# Editing an antibody Fv against an RCK N-terminal domain-containing protein

Target, an RCK N-terminal domain-containing protein from Chloroflexota: MIPNFCQYMKTLGLKLLTPTTCSWKLLRADWINERYTLYVIVVGCGTTGIKVAEWLMASGAEVTLIEKIAEKQRLADNLLGSVVVLGDGTMIDTQNTAGTERAALFISTLSSDEDNMLACQIAKHHFEVDRTIAMSGNPDNAKLLSLLGIDIVVDVTELITEKIQSLVAPMLVEDL

Starting Fv, with heavy and light chains each numbered sequentially: VH: EVQLVESGGGLVQPGGSLRLSCAASGFKISFGPQTWVRQAPGKGLEWVSVIFINGRTSYADSVKGRFTISRHNSKNTLFLQMNSLRAEDTAVYYCARQHNPRGLDVWGQGTTVTVSS VL: DIQMTQSPSSLSASVGDRVTITCRASQSIRKYLNWYQQKPGKAPKLLIFASSRLQTGAPSRFSGSGSGTDFTLTISSLQPEDFATYYCQQYYDFSEITFGQGTKLEIK

The two are predicted to dock like this:
Amino acid sequence: MIPNFCQYMKTLGLKLLTPTTCSWKLLRADWINERYTLYVIVVGCGTTGIKVAEWLMASGAEVTLIEKIAEKQRLADNLLGSVVVLGDGTMIDTQNTAGTERAALFISTLSSDEDNMLACQIAKHHFEVDRTIAMSGNPDNAKLLSLLGIDIVVDVTELITEKIQSLVAPMLVEDL
Amino acid sequence: EVQLVESGGGLVQPGGSLRLSCAASGFKISFGPQTWVRQAPGKGLEWVSVIFINGRTSYADSVKGRFTISRHNSKNTLFLQMNSLRAEDTAVYYCARQHNPRGLDVWGQGTTVTVSS
Amino acid sequence: DIQMTQSPSSLSASVGDRVTITCRASQSIRKYLNWYQQKPGKAPKLLIFASSRLQTGAPSRFSGSGSGTDFTLTISSLQPEDFATYYCQQYYDFSEITFGQGTKLEIK
């Protein structure tokens, strides 16, 4: 295990993972000697997927998106410069076309918790991607996804609720 | 429309220098790797250099130390500075967009560099 | 360094013929092989990526196959505009891409 992954990423000029989490698998020798840039796959070209992809690109990562709806794919390609693979991100063939086995990070931003789980499971176990991130809209599913081995589960409902609570709580106790 | 246009080619003597430019439109060069590929007269394609999104660069051994790839993101322009030119550097130079997984999906029309005395 | 070897180096064929061009990599490149078409005086044009995926705008008579080290480009019914030079290119090591030597397809 390499306990200083975030420091190593900073040494390479990669700031993408520094503020959140690190995986020691991203520091394997083949990463150090054979890759010049972080490759990330983002599933879903909704608003969240596009915003995550933009941030990743601005942070120095190369990004490919996967989108099954052709209209969404065309819109994202117009915004980001033709980086979307049209296909179902829960299908092995689509992930193969996107080069998932070369990805260091796989992020699924679909609205279906089941689809996010399936996409990340294929990426992790078939393509051996070092780190998977799945969004989950239902807090009950977020625990299940974590138990099923998804490396990072983003509980969207909990995050939104916590933010609203932090903004509203002072208003409830604030004097005149 | 996605487009790349090279310029700056010409005749130069051995040991000379030349700077090629590649102007991009319809996409941002800062959002993907950008590549130079050359083709000597009557020969096949030879990769020259790439610049990645994070600014890292890679060069073919035949040009390392003599050529420098760079970009100016606000002008949406890629450059190749070629120093210590040799006769074997005579070629048509193409810029191309590099995309994972599609490879070199957009090419310019090329600019000709001739190195002779 | 991944070396790409094309066969044949040149080929003569007639309009309507089925044409096959092969490409061999010096090591496994999985499906990360692209095919390009280049006409005289023109820039190369991407035809096929990921071994078998047809690029937008490429004619459906072009198809690709293969995985690992052995790859094939097939033109099902040769058209007059298909007389060109074809290059394979590995995109497995995308920090140092390499091309085959080219296959010149000429009219018989």

All structures and outcomes here are computed predictions, with no experimental check.

## Light F94L

Light F94L is predicted to be deleterious. F94 lies in CDR-L3 against target R102, and the leucine mutant has no reliable pose. An aromatic face may suit arginine's flat, charged end better than a branched aliphatic group does.

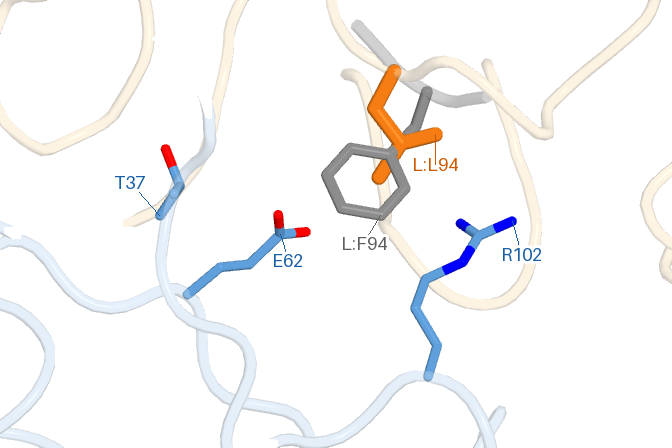
Light F94L near target T37, E62 and R102, with the old side chain gray, the new one orange and the target blue. These views use one predicted model apiece and draw its polar contacts as dashes; a bond that most other predictions lack is treated as absent in the text.

## Light R30Y

With light R30Y, predicted binding is weaker. The CDR-L1 arginine forms a salt bridge with target E101. Tyrosine cannot supply that positive charge, which may be why the mutant is not placed with confidence.

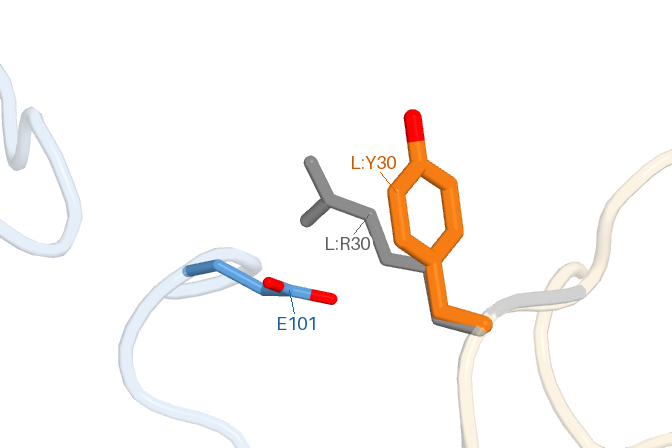
Light R30Y, laid onto the template's pose, beside target E101.

## Heavy P101Y

Heavy P101Y is predicted to be neutral. In CDR-H3, tyrosine keeps proline's packing against target T97 and A98 and adds G99, while heavy R56 gains a hydrogen bond to the target N33 backbone. Heavy H99, however, leaves target V83, and heavy N100 loses its backbone hydrogen bond to target T64. The gains and losses appear to cancel, and proline stays.

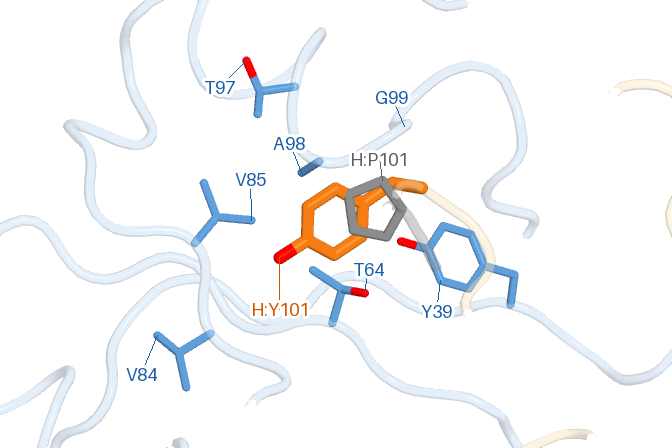
Heavy P101Y among target Y39, T64, V85, T97, A98 and G99.

## Light Y91Q

Light Y91Q underperforms badly in silico. Y91, in CDR-L3, hydrogen-bonds to target R102 through its backbone. Glutamine has the same backbone atoms yet yields no dependable pose, so the ring may help hold the loop in position.

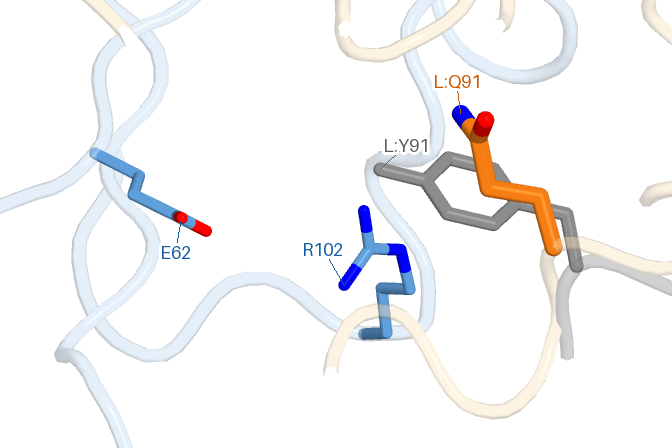
Light Y91Q near target E62 and R102.

## Light S95N

The modelled interface deteriorates with light S95N. This CDR-L3 serine rests against target Y36. The larger asparagine may fit poorly there, although the mutant's pose is too uncertain to show a cause.

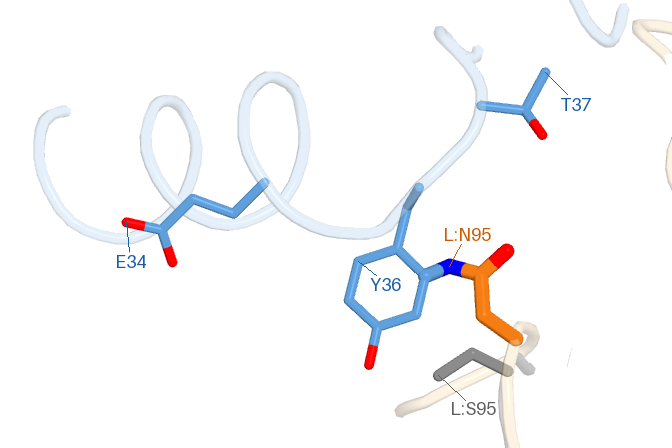
Light S95N beside target E34, Y36 and T37.

## Heavy H99N/D105N

Heavy H99N/D105N is predicted to stabilize the complex and becomes the template. Of these CDR-H3 residues, H99 packs against target V83 and D105 has no consistent contact. Both new asparagines hydrogen-bond to the backbone of target S82, a task suited to neutral amides.

Heavy R97 also gains a hydrogen bond to the target L80 backbone and packing against target G81. Heavy N100 trades its backbone bond to target T64 for another bond to target E62. Because the edits arrive together, neither can be credited alone.

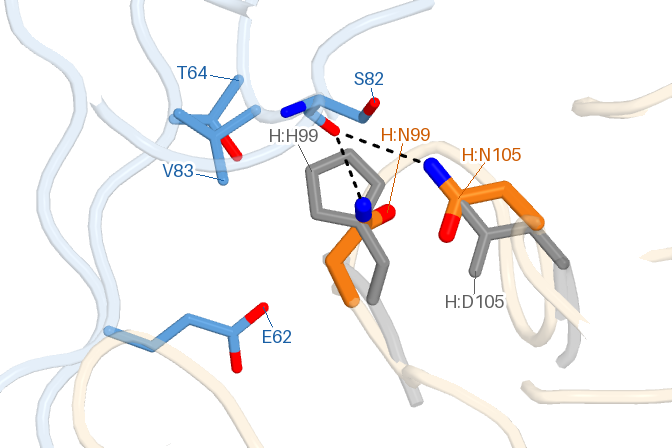
Heavy H99N/D105N near target E62, T64, S82 and V83.

## Heavy F52M/light S95P

Predicted binding is much weaker for heavy F52M/light S95P. Heavy F52, in CDR-H2, and light S95 both touch target Y36, and the mutant has no trustworthy pose. Methionine removes an aromatic partner, while proline restricts the backbone and removes its NH. Either or both could be responsible.

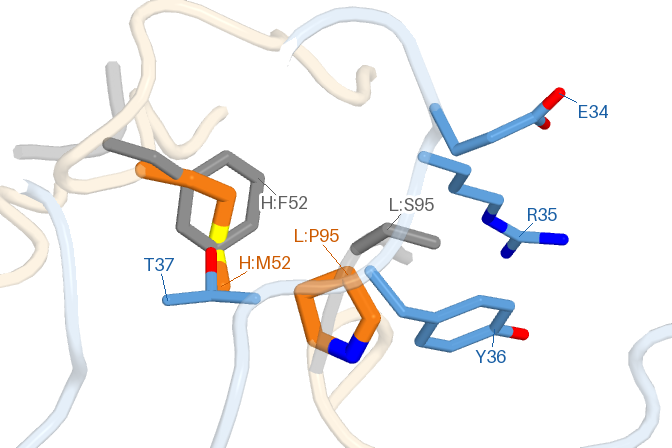
Heavy F52M/light S95P around target E34, R35, Y36 and T37.

## Heavy F31W

Heavy F31W outperforms the template in silico and is carried forward. In CDR-H1, phenylalanine contacts target M57, whereas the broader tryptophan reaches both M57 and L80. Fuller coverage of this hydrophobic patch seems to outweigh the losses nearby: heavy F27 and R97 stop packing against target G81, and R97 loses its bond to the target L80 backbone.

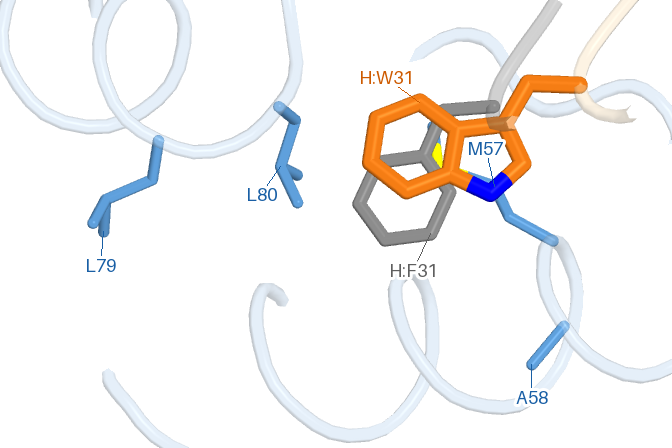
Heavy F31W against target M57, A58, L79 and L80.

## Heavy R102L/light K31N

Heavy R102L/light K31N leaves the modelled interface about as favorable as before and is not kept. In CDR-H3, leucine replaces arginine's hydrogen bond to the target V84 backbone with packing against target V83 and V85. In CDR-L1, lysine's salt bridge to target D93 gives way to a glancing contact with target N96.

Elsewhere, heavy W31, P33 and R97 gain packing against target E54, E62 and G81 respectively, while heavy N100 loses a bond to target E62. The added packing may offset the lost polar contacts, but the two edits cannot be judged separately.

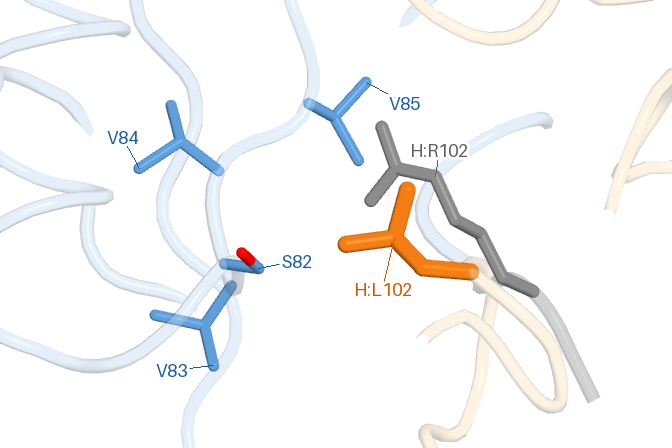
Heavy R102L beside target S82, V83, V84 and V85.

## Heavy N54D

Heavy N54D is predicted to destabilize the complex severely. N54, in CDR-H2, packs against target T37, and the mutant cannot be positioned reliably. Aspartate is almost the same size, so the likely cost is its negative charge or the loss of the amide's hydrogen-bond donor.

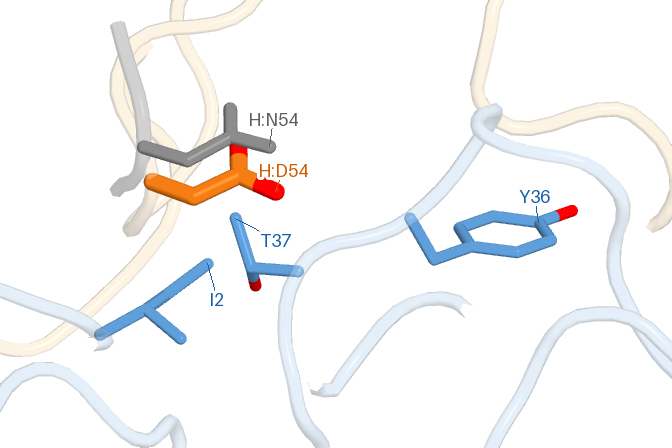
Heavy N54D, laid onto the template's pose, near target I2, Y36 and T37.

## Light Y91S

The modelled interface deteriorates sharply with light Y91S. Serine keeps the backbone hydrogen bond to target R102, but the pose shifts. Heavy N100 loses a bond to target E62, and heavy P101 loses its packing against target T64. Together with Y91Q, this suggests that the tyrosine side chain supports the arrangement of the loops in a way the backbone bond alone cannot.

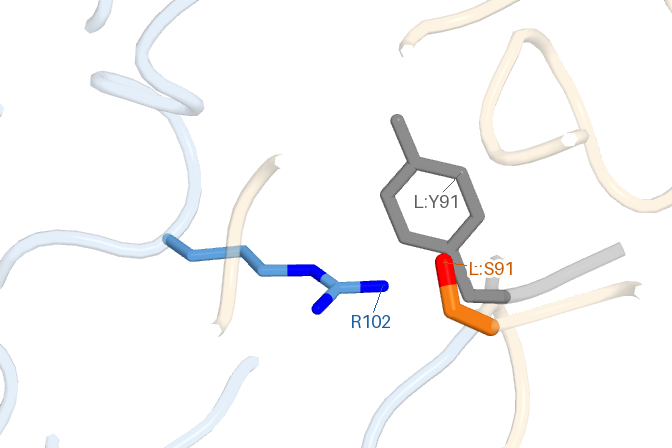
Light Y91S beside target R102.

## Light R53F

Light R53F underperforms in silico. The CDR-L2 arginine both hydrogen-bonds to and packs against target T97, whereas phenylalanine only grazes target N96 and T97. Light A50 also leaves T97. Heavy N100 gains a bond to target R102, and heavy P101 swaps target V85 for Y39, but these changes apparently do not compensate. The threonine seems better served by a flexible hydrogen-bond donor.

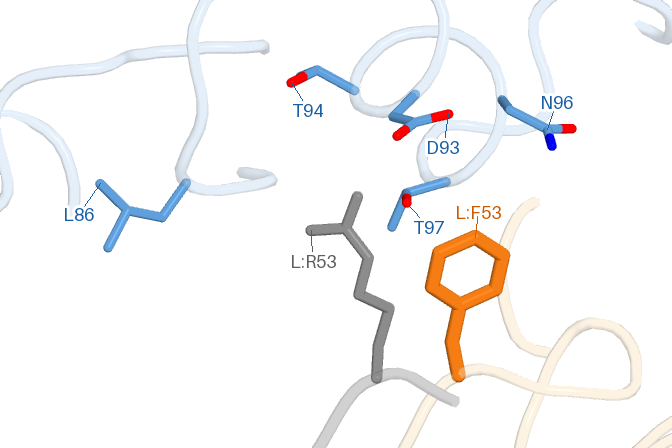
Light R53F near target L86, D93, N96 and T97.

## Heavy P101I

For heavy P101I, predicted binding is weaker. In the current template, proline touches target T64, V85 and A98. Isoleucine keeps the first two but exchanges A98 for V83. New contacts appear between heavy R97 and target G81, heavy N100 and target R102, and light Y32 and target G99, yet they do not rescue the mutant. Since tyrosine is tolerated in the starting design, branching near the backbone is a likelier problem than size alone.

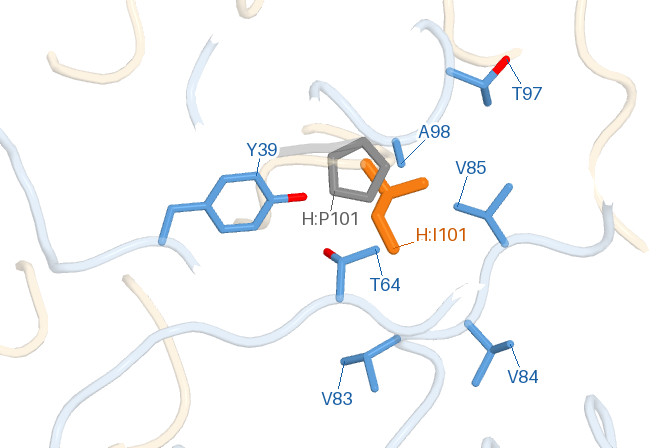
Heavy P101I among target T64, V83, V85, T97 and A98.

## Heavy P101A

Heavy P101A is predicted to be beneficial and becomes the template. Alanine gives up proline's contacts with target T64 and V85 and keeps A98, while light Y32 gains target G99. The contacts alone do not explain the improvement, though a small residue without proline's ring may let CDR-H3 settle more comfortably. Proline, tyrosine and alanine all touch target A98, and only the deleterious isoleucine loses it.

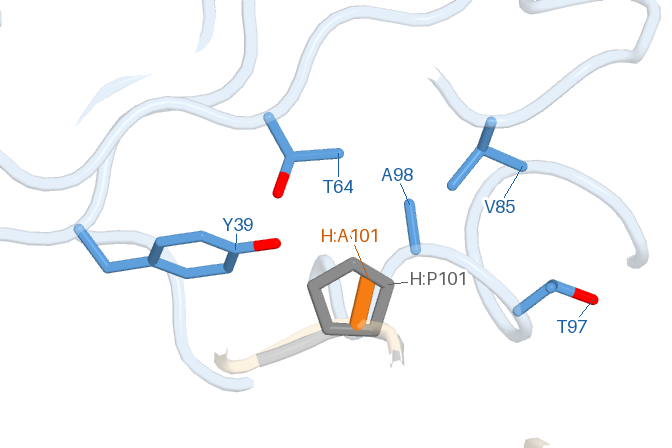
Heavy P101A among target Y39, T64, V85, T97 and A98.

## What the predictions favor

The best design carries heavy F31W/H99N/P101A/D105N. It far outperforms the starting Fv in silico, and its interface is modelled with confidence.

Final Fv: VH: EVQLVESGGGLVQPGGSLRLSCAASGFKISWGPQTWVRQAPGKGLEWVSVIFINGRTSYADSVKGRFTISRHNSKNTLFLQMNSLRAEDTAVYYCARQNNARGLNVWGQGTTVTVSS VL: DIQMTQSPSSLSASVGDRVTITCRASQSIRKYLNWYQQKPGKAPKLLIFASSRLQTGAPSRFSGSGSGTDFTLTISSLQPEDFATYYCQQYYDFSEITFGQGTKLEIK

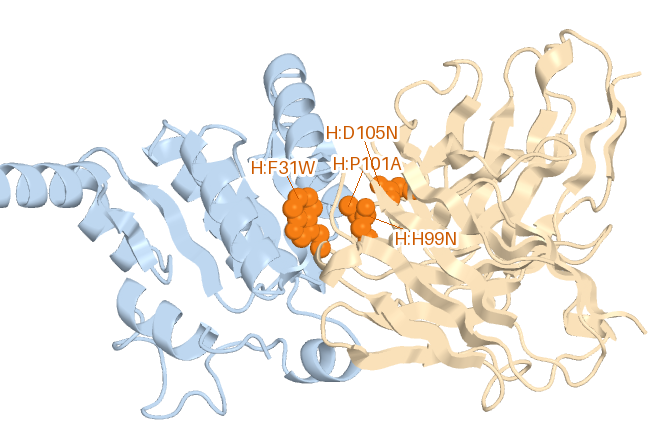
The whole final complex, with the target pale blue, the binder pale orange and side chains that differ from the start as orange spheres.

On the heavy chain, the predictions favor a broad aromatic at 31 over target M57 and L80, and a neutral amide at 54 beside target T37. In CDR-H3, heavy N100 bonds to target E62 and R102, and alanine is the best residue tried at heavy 101, against target A98. Asparagines at heavy 99 and 105 are favored as a pair, although their bonds to target S82 are not evident in the final model.

On the light chain, the predictions favor arginine at 30 for target E101 and at 53 for target T97. They also favor aromatics at 91 and 94 and serine at 95, where CDR-L3 meets target R102 and Y36.

The edits to avoid are those that put negative charge at heavy 54 or isoleucine at heavy 101, swap the light arginines at 30 or 53 for aromatics, or change both heavy F52 and light S95 around target Y36. Above all, the predictions favor leaving light Y91–S95 intact, since every mutant with an edit in that stretch underperforms.